User: The target is a bacterial molybdopterin synthase sulfur carrier subunit: MRVRLRFFAALRERMGARAERSVEPGTTVGALWRALVAERPELAATRVRFAVNETYVEPSHRLADGDEVAFFPPVSGGA
The starting antibody Fv is: VH: QVQLQESGPGLVAPSQSLSITCTVSGFSLTSYHINWVRQPPGKGLEWLGMIYKKGNTYYNSALKSRLSISKDNSKSQVFLKMNSLHTDDTARYYCARGDNDPMGYWGQGTTVTVSS VL: DIVLTQSPASLSASVGETVTITCRASGNIDGYLAWYQQKQGKSPQLLVYYAKLLADGVPSRFSGSGSGTQYSLKINSLQPDDFGSYYCQHEGMTVYTFGGGTKLEIK

Predicted starting complex, target first:
């Protein structure tokens, strides 16, 4: 199945704003992120929040075909 | 049918090296991650390391100077090597498969005794 | 690295009782926690992952919960087959860590 990826803030600069990816049926958003970290190990220290179709989800959320998955790194505080 | 089977030396002398092979069937090593876990007699579980489907390896921080994990995808084998053995390394050694779950399928384990 | 502290270290309970085992992490693990059951002489078996997902074939009387640094495994209506050891495990991105274990004995 296919999902669309969106990367925000500092992740956008490293990964690009958007991508597409094939995943196995039953893949969770946490497993998807783990696969991305395996391809780019420098991401291992980044805490990331997930949204699927504009709703925040836990890592255990199972993906469906055509889902849009957004990845949000921690934001800097400040002015 | 998913299966993992560990094969090791049984008895090894201190200061020597340990080599264990995990032979898998029913799935491809290009599609799943493999973990190594040990359990000393009467004690808890200790994670040793993992090899990701794409070949990246990660190790228990306390042991990483002595550990090496590798695989041969075409032979369906994953290898654990541990150097500079100590009697405290006596344990049952397991390999386990993960993907969405961290370790959903386990081998039966193989006992390694480190003794002089 | 994350350190997991399980409690209690051991407990006894009767068939039919409900028990709860806890796992405290030294830092926020964002729900990346698994639970395993190990019966004497057997390999560990996955019960729960991502804090609350039951693994295939696990009875619904098992449930996981928690967030942040505090996690629990609950076993409703304890059966004779449930005795053994239970381990929590942090599902880190590059490092896994096990808790020290909880031995569950049936009275």
């Amino acid at each position: 199945m296919r999902v669309r990826l969106r990367f925000f803030a500092a992740l956008r600069e490293r990964m690009g704003a958007r991508a597409e990816r094939s995943v196995e049926p039953g893949t969770t958003v946490g497993a998807l992120w783990r696969a991305l970290v395996a391809e780019r190990p420098e991401l291992a220290a980044t805490r990331v929040r997930f949204a699927v179709n504009e709703t925040y989800v836990e890592p255990s959320h199972r993906l469906a075909d055509g889902d849009e998955v957004a990845f949000f790194p921690p934001v800097s505080g400040g002015a | 049918q998913v299966q993992l089977q560990e094969s090791g030396p049984g008895l090894v002398a201190p200061s020597q090296s340990l080599s264990i092979t995990c032979t898998v069937s029913g799935f491809s090593l290009t599609s799943y991650h493999i973990n190594w876990v040990r359990q000393p007699p009467g004690k808890g579980l200790e994670w040793l390391g993992m090899i990701y489907k794409k070949g990246n390896t990660y190790y228990n921080s306390a042991l990483k100077s002595r550990l090496s994990i590798s695989k041969d995808n075409s032979k369906s084998q994953v290898f654990l090597k541990m150097n500079s053995l100590h009697t405290d390394d006596t344990a049952r050694y397991y390999c386990a498969r993960g993907d969405n779950d961290p370790m959903g399928y386990w081998g039966q384990g193989t006992t390694v005794t480190v003794s002089s | 690295d994350i350190v997991l502290t399980q409690s209690p270290a051991s407990l006894s309970a009767s068939v039919g009782e409900t028990v709860t085992i806890t796992c405290r992490a030294s830092g926020n693990i964002d729900g990346y926690l698994a639970w395993y059951q190990q019966k004497q002489g057997k390999s560990p078996q996955l019960l729960v992952y991502y804090a609350k997902l039951l693994a295939d074939g696990v009875p619904s009387r098992f449930s996981g919960s928690g967030s942040g640094t505090q996690y629990s495994l609950k076993i409703n209506s304890l059966q004779p087959d449930d005795f053994g050891s239970y381990y929590c495990q942090h599902e880190g991105m590059t490092v896994y860590t096990f808790g020290g274990g909880t031995k569950l004995e049936i009275k």
Where is the site?

Model: It covers the target's helical stretch from Gly30 to Ala44 and nearby loops and strands, though the starting antibody has no reliable placement. Numbering is sequential along each chain. All structures and outcomes here are computed, so experiments might show something different.

User: What does light-chain methionine 93 to aspartate do?

Model: Met93 has no dependable contacts to begin with. The candidate ranks worse than the start, which remains the reference. Its placement is also uncertain, so contacts cannot explain the loss.

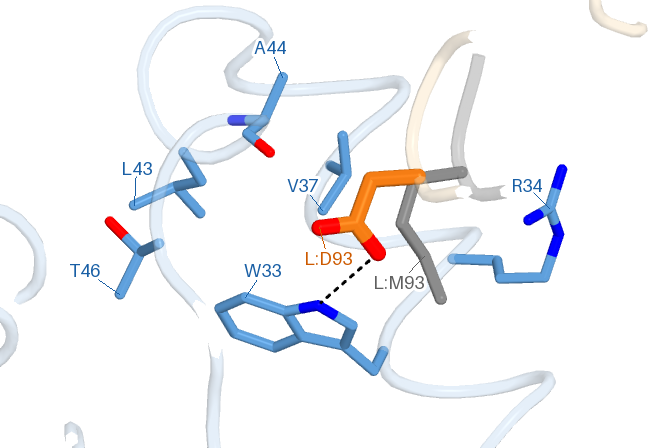
Light-chain methionine 93 to aspartate, with the old side chain gray, the new one orange, and target residues including Trp33, Arg34 and Val37 blue. These views use one predicted model apiece and draw its polar contacts as dashes; the text counts only contacts that most of the models share.

User: And light-chain tyrosine 32 to histidine?

Model: Tyr32's partners are likewise unknown. Computed binding goes down, again without a trustworthy structure to interpret, and tyrosine stays.

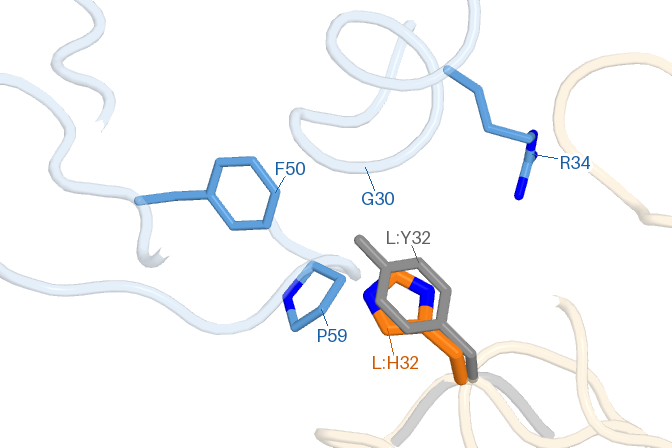
Light-chain tyrosine 32 to histidine, with target Gly30, Arg34, Phe50 and Pro59.

User: What about light-chain glutamate 91 to methionine?

Model: Glu91, in CDR-L3, has no assignable contacts. This candidate ranks far better and becomes the reference. The antibody now takes a defined position, with the Met91 backbone hydrogen-bonding to target Arg34. Glutamate has the same backbone, so the benefit is probably indirect: removing a charge that is costly to bury may let the loop settle against the target.

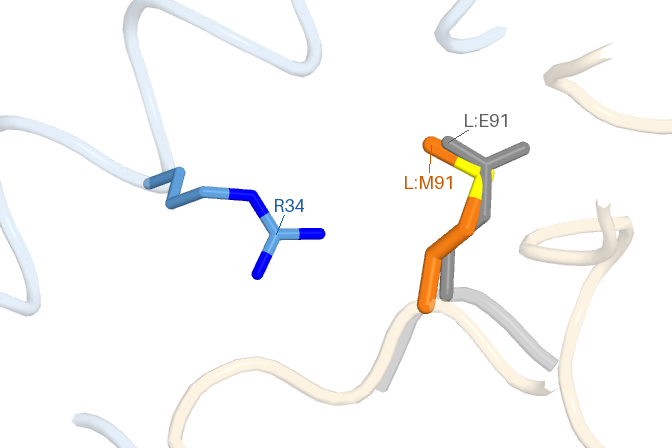
Light-chain glutamate 91 to methionine, with target Arg34.

User: How does light-chain methionine 93 to proline fare?

Model: Met93 now rests against target Trp33, Arg34 and Val37, and its backbone hydrogen-bonds to Arg34. Proline comes out behind in the prediction and is dropped. It keeps only Val37, while light-chain Met91 and Gly92 lose their backbone bonds to target Arg34. Its rigid ring probably distorts the loop, and new contacts from heavy-chain Tyr58 to target Ala38 and Pro41 do not appear to compensate.

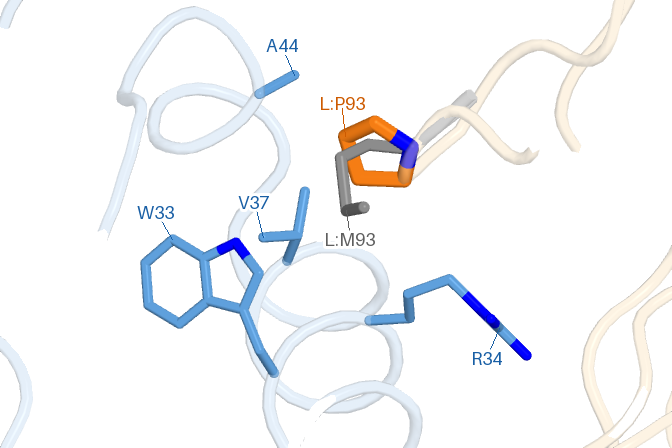
Light-chain methionine 93 to proline, with target Trp33, Arg34, Val37 and Ala44.

User: What if light-chain tyrosine 32 to proline is paired with light-chain tyrosine 50 to arginine?

Model: Tyr32 touches target Pro59. Tyr50 lies against target Thr28, Gly30, Pro59 and Ser60, hydrogen-bonding to Thr28 and the Ala31 backbone. The candidate is a far poorer predicted binder, so both tyrosines stay. It can no longer be placed reliably. Losing two rings may remove support around target Pro59, but neither mutation can be blamed alone.

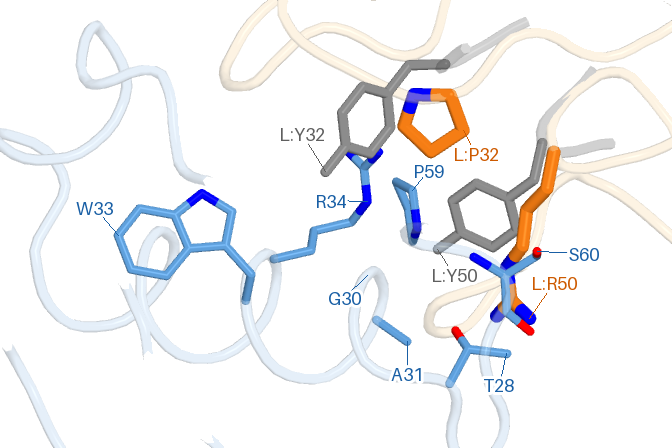
Light-chain tyrosine 32 to proline and tyrosine 50 to arginine, overlaid on the reference pose, with target residues including Thr28, Pro59 and Ser60.

User: And light-chain asparagine 28 to tryptophan?

Model: Asn28 only grazes target Arg47. Computed binding is about level, and the reference stands. Tryptophan also just brushes Arg47, so its bulk seems to find little use. Light-chain Tyr50 loses its hydrogen bond to target Thr28.

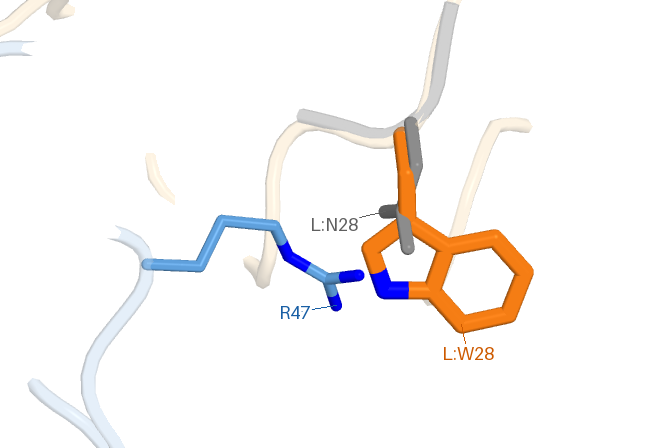
Light-chain asparagine 28 to tryptophan, with target Arg47.

User: What about heavy-chain tyrosine 58 to phenylalanine with light-chain valine 95 to isoleucine?

Model: Tyr58 skims target Val37 and Ala38, while Val95 has no consistent partner. The pair is computed to be favorable, and both enter the reference. Phe58 settles against Ala38, and Ile95 stays unengaged. Light-chain Tyr50 loses its packing with target Thr28 and its bond to Ala31, and light-chain Met93 leaves target Trp33. A ring without the hydroxyl may suit the small, nonpolar alanine better, though the two mutations are not separated here.

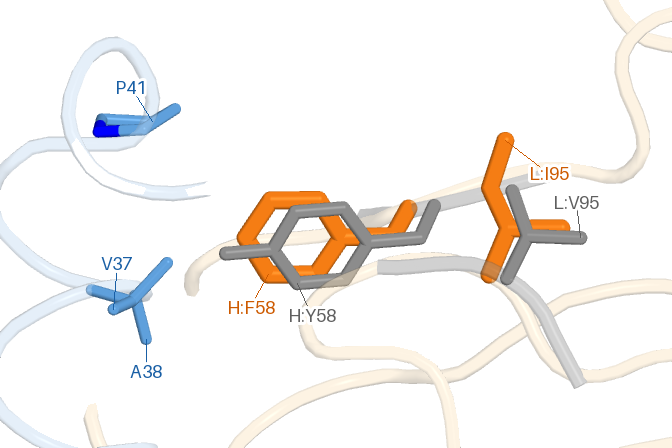
Heavy-chain tyrosine 58 to phenylalanine and light-chain valine 95 to isoleucine, with target Val37, Ala38 and Pro41.

User: What does heavy-chain histidine 33 to tyrosine do?

Model: His33, in CDR-H1, scarcely reaches target Arg34. Computed binding goes up, making this the reference. Tyr33 lies against Arg34, plausibly because a larger ring covers more of the long arginine side chain. Light-chain Met93 also regains packing with target Trp33 and Arg34, while light-chain Tyr32 slips off target Pro59.

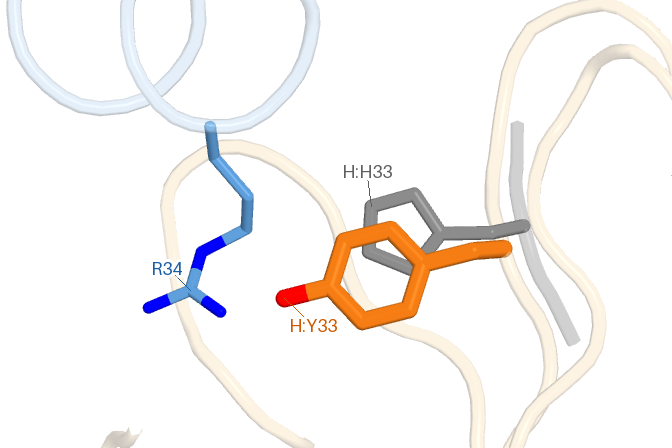
Heavy-chain histidine 33 to tyrosine, with target Arg34.

User: And light-chain methionine 93 to phenylalanine?

Model: Met93 nestles among target Trp33, Arg34, Val37 and Ala44. The candidate ranks about the same, so methionine stays. Phenylalanine touches the same residues, and light-chain Tyr32 returns to target Pro59. This largely nonpolar patch seems to accept either hydrophobic side chain.

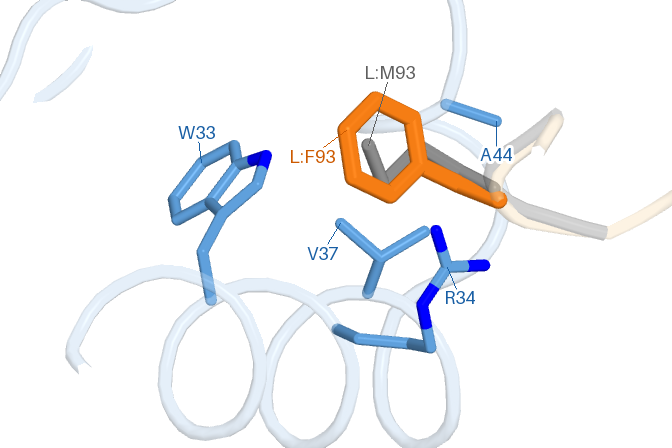
Light-chain methionine 93 to phenylalanine, with target Trp33, Arg34, Val37 and Ala44.

User: Suppose light-chain methionine 93 to phenylalanine comes with light-chain tyrosine 96 to alanine?

Model: Met93 covers that same patch, and Tyr96 lightly touches target Arg34. The prediction is essentially a tie, and neither mutation is kept. Phe93 meets target Trp33, Arg34 and Val37 but not Ala44, and Ala96 makes no lasting contact. Since Phe93 alone is also neutral, the Tyr96 ring appears to contribute little.

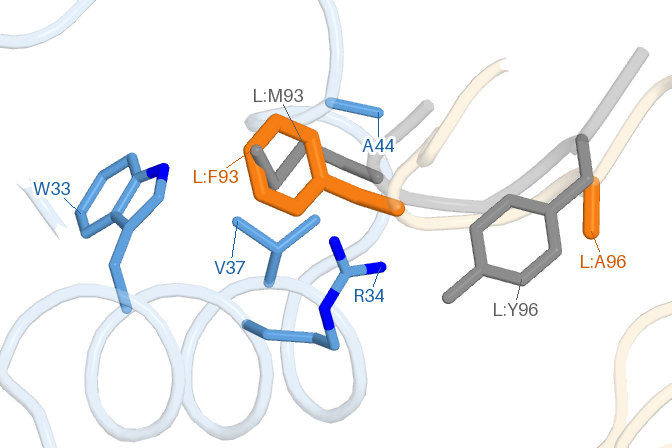
Light-chain methionine 93 to phenylalanine and tyrosine 96 to alanine, with target Trp33, Arg34, Val37 and Ala44.

User: How about heavy-chain tyrosine 32 to alanine?

Model: This tyrosine has no persistent contact with the target. Computed binding hardly moves, leaving the reference unchanged. Alanine has none either, although light-chain Tyr32 picks up target Pro59. The mutated position probably lies outside the working interface.

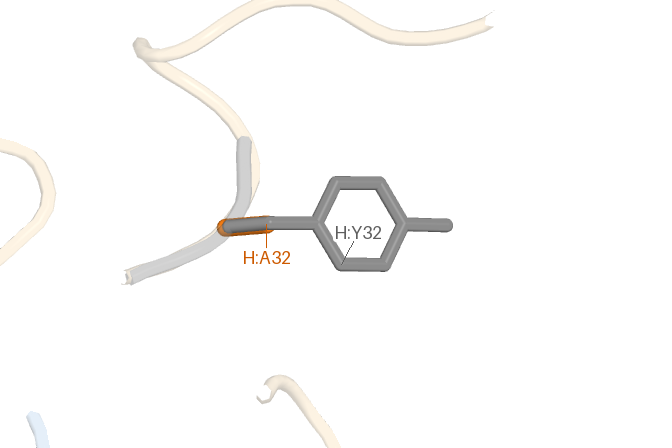
Heavy-chain tyrosine 32 to alanine, with no target residue near enough to draw.

User: And light-chain aspartate 30 to histidine?

Model: Asp30 forms a salt bridge with target Arg47. The candidate comes out about even in the prediction, and aspartate stays. Histidine leans against Arg47 instead. That packing may offset the lost charge pair, or the bridge may be worth little, as is common when water competes for the charges.

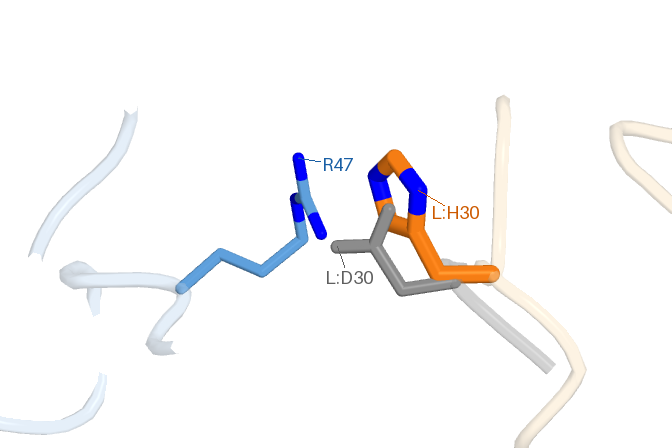
Light-chain aspartate 30 to histidine, with target Arg47.

User: What happens with light-chain glycine 31 to serine?

Model: Gly31 has no regular partner on the target. The ranking is much the same, so the reference holds. Serine finds no partner either, suggesting that a small side chain fits here but adds nothing.

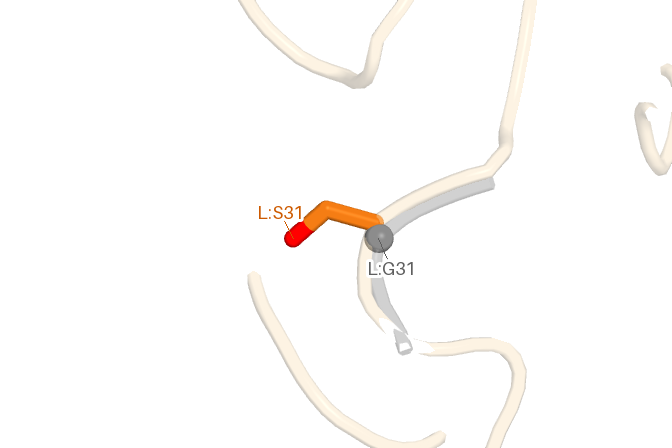
Light-chain glycine 31 to serine, with no target residue close enough to show.

User: What about heavy-chain phenylalanine 58 to leucine?

Model: Phe58, in CDR-H2, sits against target Ala38 and Pro41. The candidate ranks far worse and is discarded. Leucine loses steady contact with the target. New packing appears elsewhere, from heavy-chain Asn100 to target Thr27 and from light-chain Tyr32 and Tyr50 to target Pro59 and Thr28, respectively. Leucine is hydrophobic too, so the ring's reach and flat face are probably what matter.

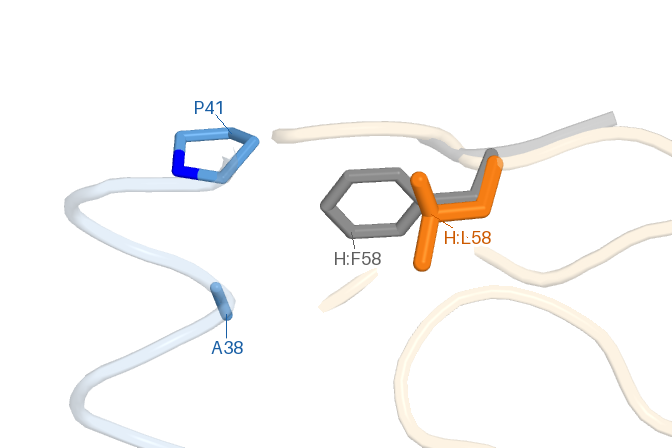
Heavy-chain phenylalanine 58 to leucine, with target Ala38 and Pro41.

User: And light-chain isoleucine 95 to serine?

Model: Ile95 makes no sustained target contact. Computed binding is about unchanged, and isoleucine stays. Serine is equally unengaged. This tolerance hints that heavy-chain Phe58 supplies the earlier paired gain, without proving it.

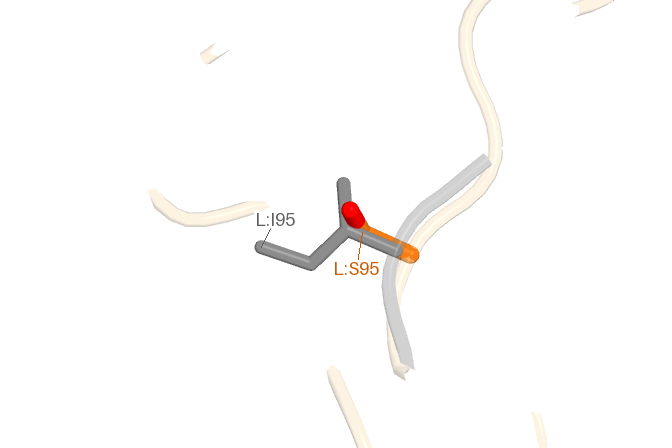
Light-chain isoleucine 95 to serine, with no target residue within drawing range.

User: Which design ranks best overall?

Model: It carries light-chain Met91 and Ile95 with heavy-chain Tyr33 and Phe58: VH: QVQLQESGPGLVAPSQSLSITCTVSGFSLTSYYINWVRQPPGKGLEWLGMIYKKGNTFYNSALKSRLSISKDNSKSQVFLKMNSLHTDDTARYYCARGDNDPMGYWGQGTTVTVSS VL: DIVLTQSPASLSASVGETVTITCRASGNIDGYLAWYQQKQGKSPQLLVYYAKLLADGVPSRFSGSGSGTQYSLKINSLQPDDFGSYYCQHMGMTIYTFGGGTKLEIK
It ranks far better than the start, and its interface is predicted with confidence.

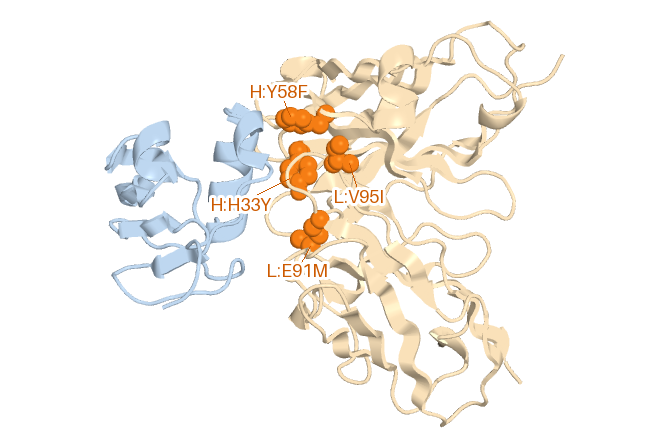
The final complex, with the target pale blue, the binder pale orange, and side chains that differ from the start as orange spheres.

User: What does this target want from a binder?

Model: The predictions favor surrounding target Arg34, with tyrosine at heavy-chain 33 and backbone hydrogen bonds from light-chain 91 and 92, where uncharged methionine at 91 far outranks glutamate. They also favor methionine or phenylalanine at light-chain 93 against target Trp33, Val37 and Ala44, and an aromatic ring at heavy-chain 58 over target Ala38 and Pro41.

Around that core, light-chain Tyr50 meets target Pro59 and Ser60. Heavy-chain Tyr52 lines the helix, heavy-chain Lys54 pairs with target Glu39, and heavy-chain Asn100 hydrogen-bonds to target Gly26 and Thr28, although no candidate tests those heavy-chain positions.

The predictions argue against aspartate or proline at light-chain 93, leucine at heavy-chain 58, histidine at light-chain 32, and light-chain Pro32 combined with Arg50. Mutations at the fringe change computed binding little, so the priority they suggest is close aromatic and hydrophobic packing along the target helix, with the CDR-L3 backbone bonds intact.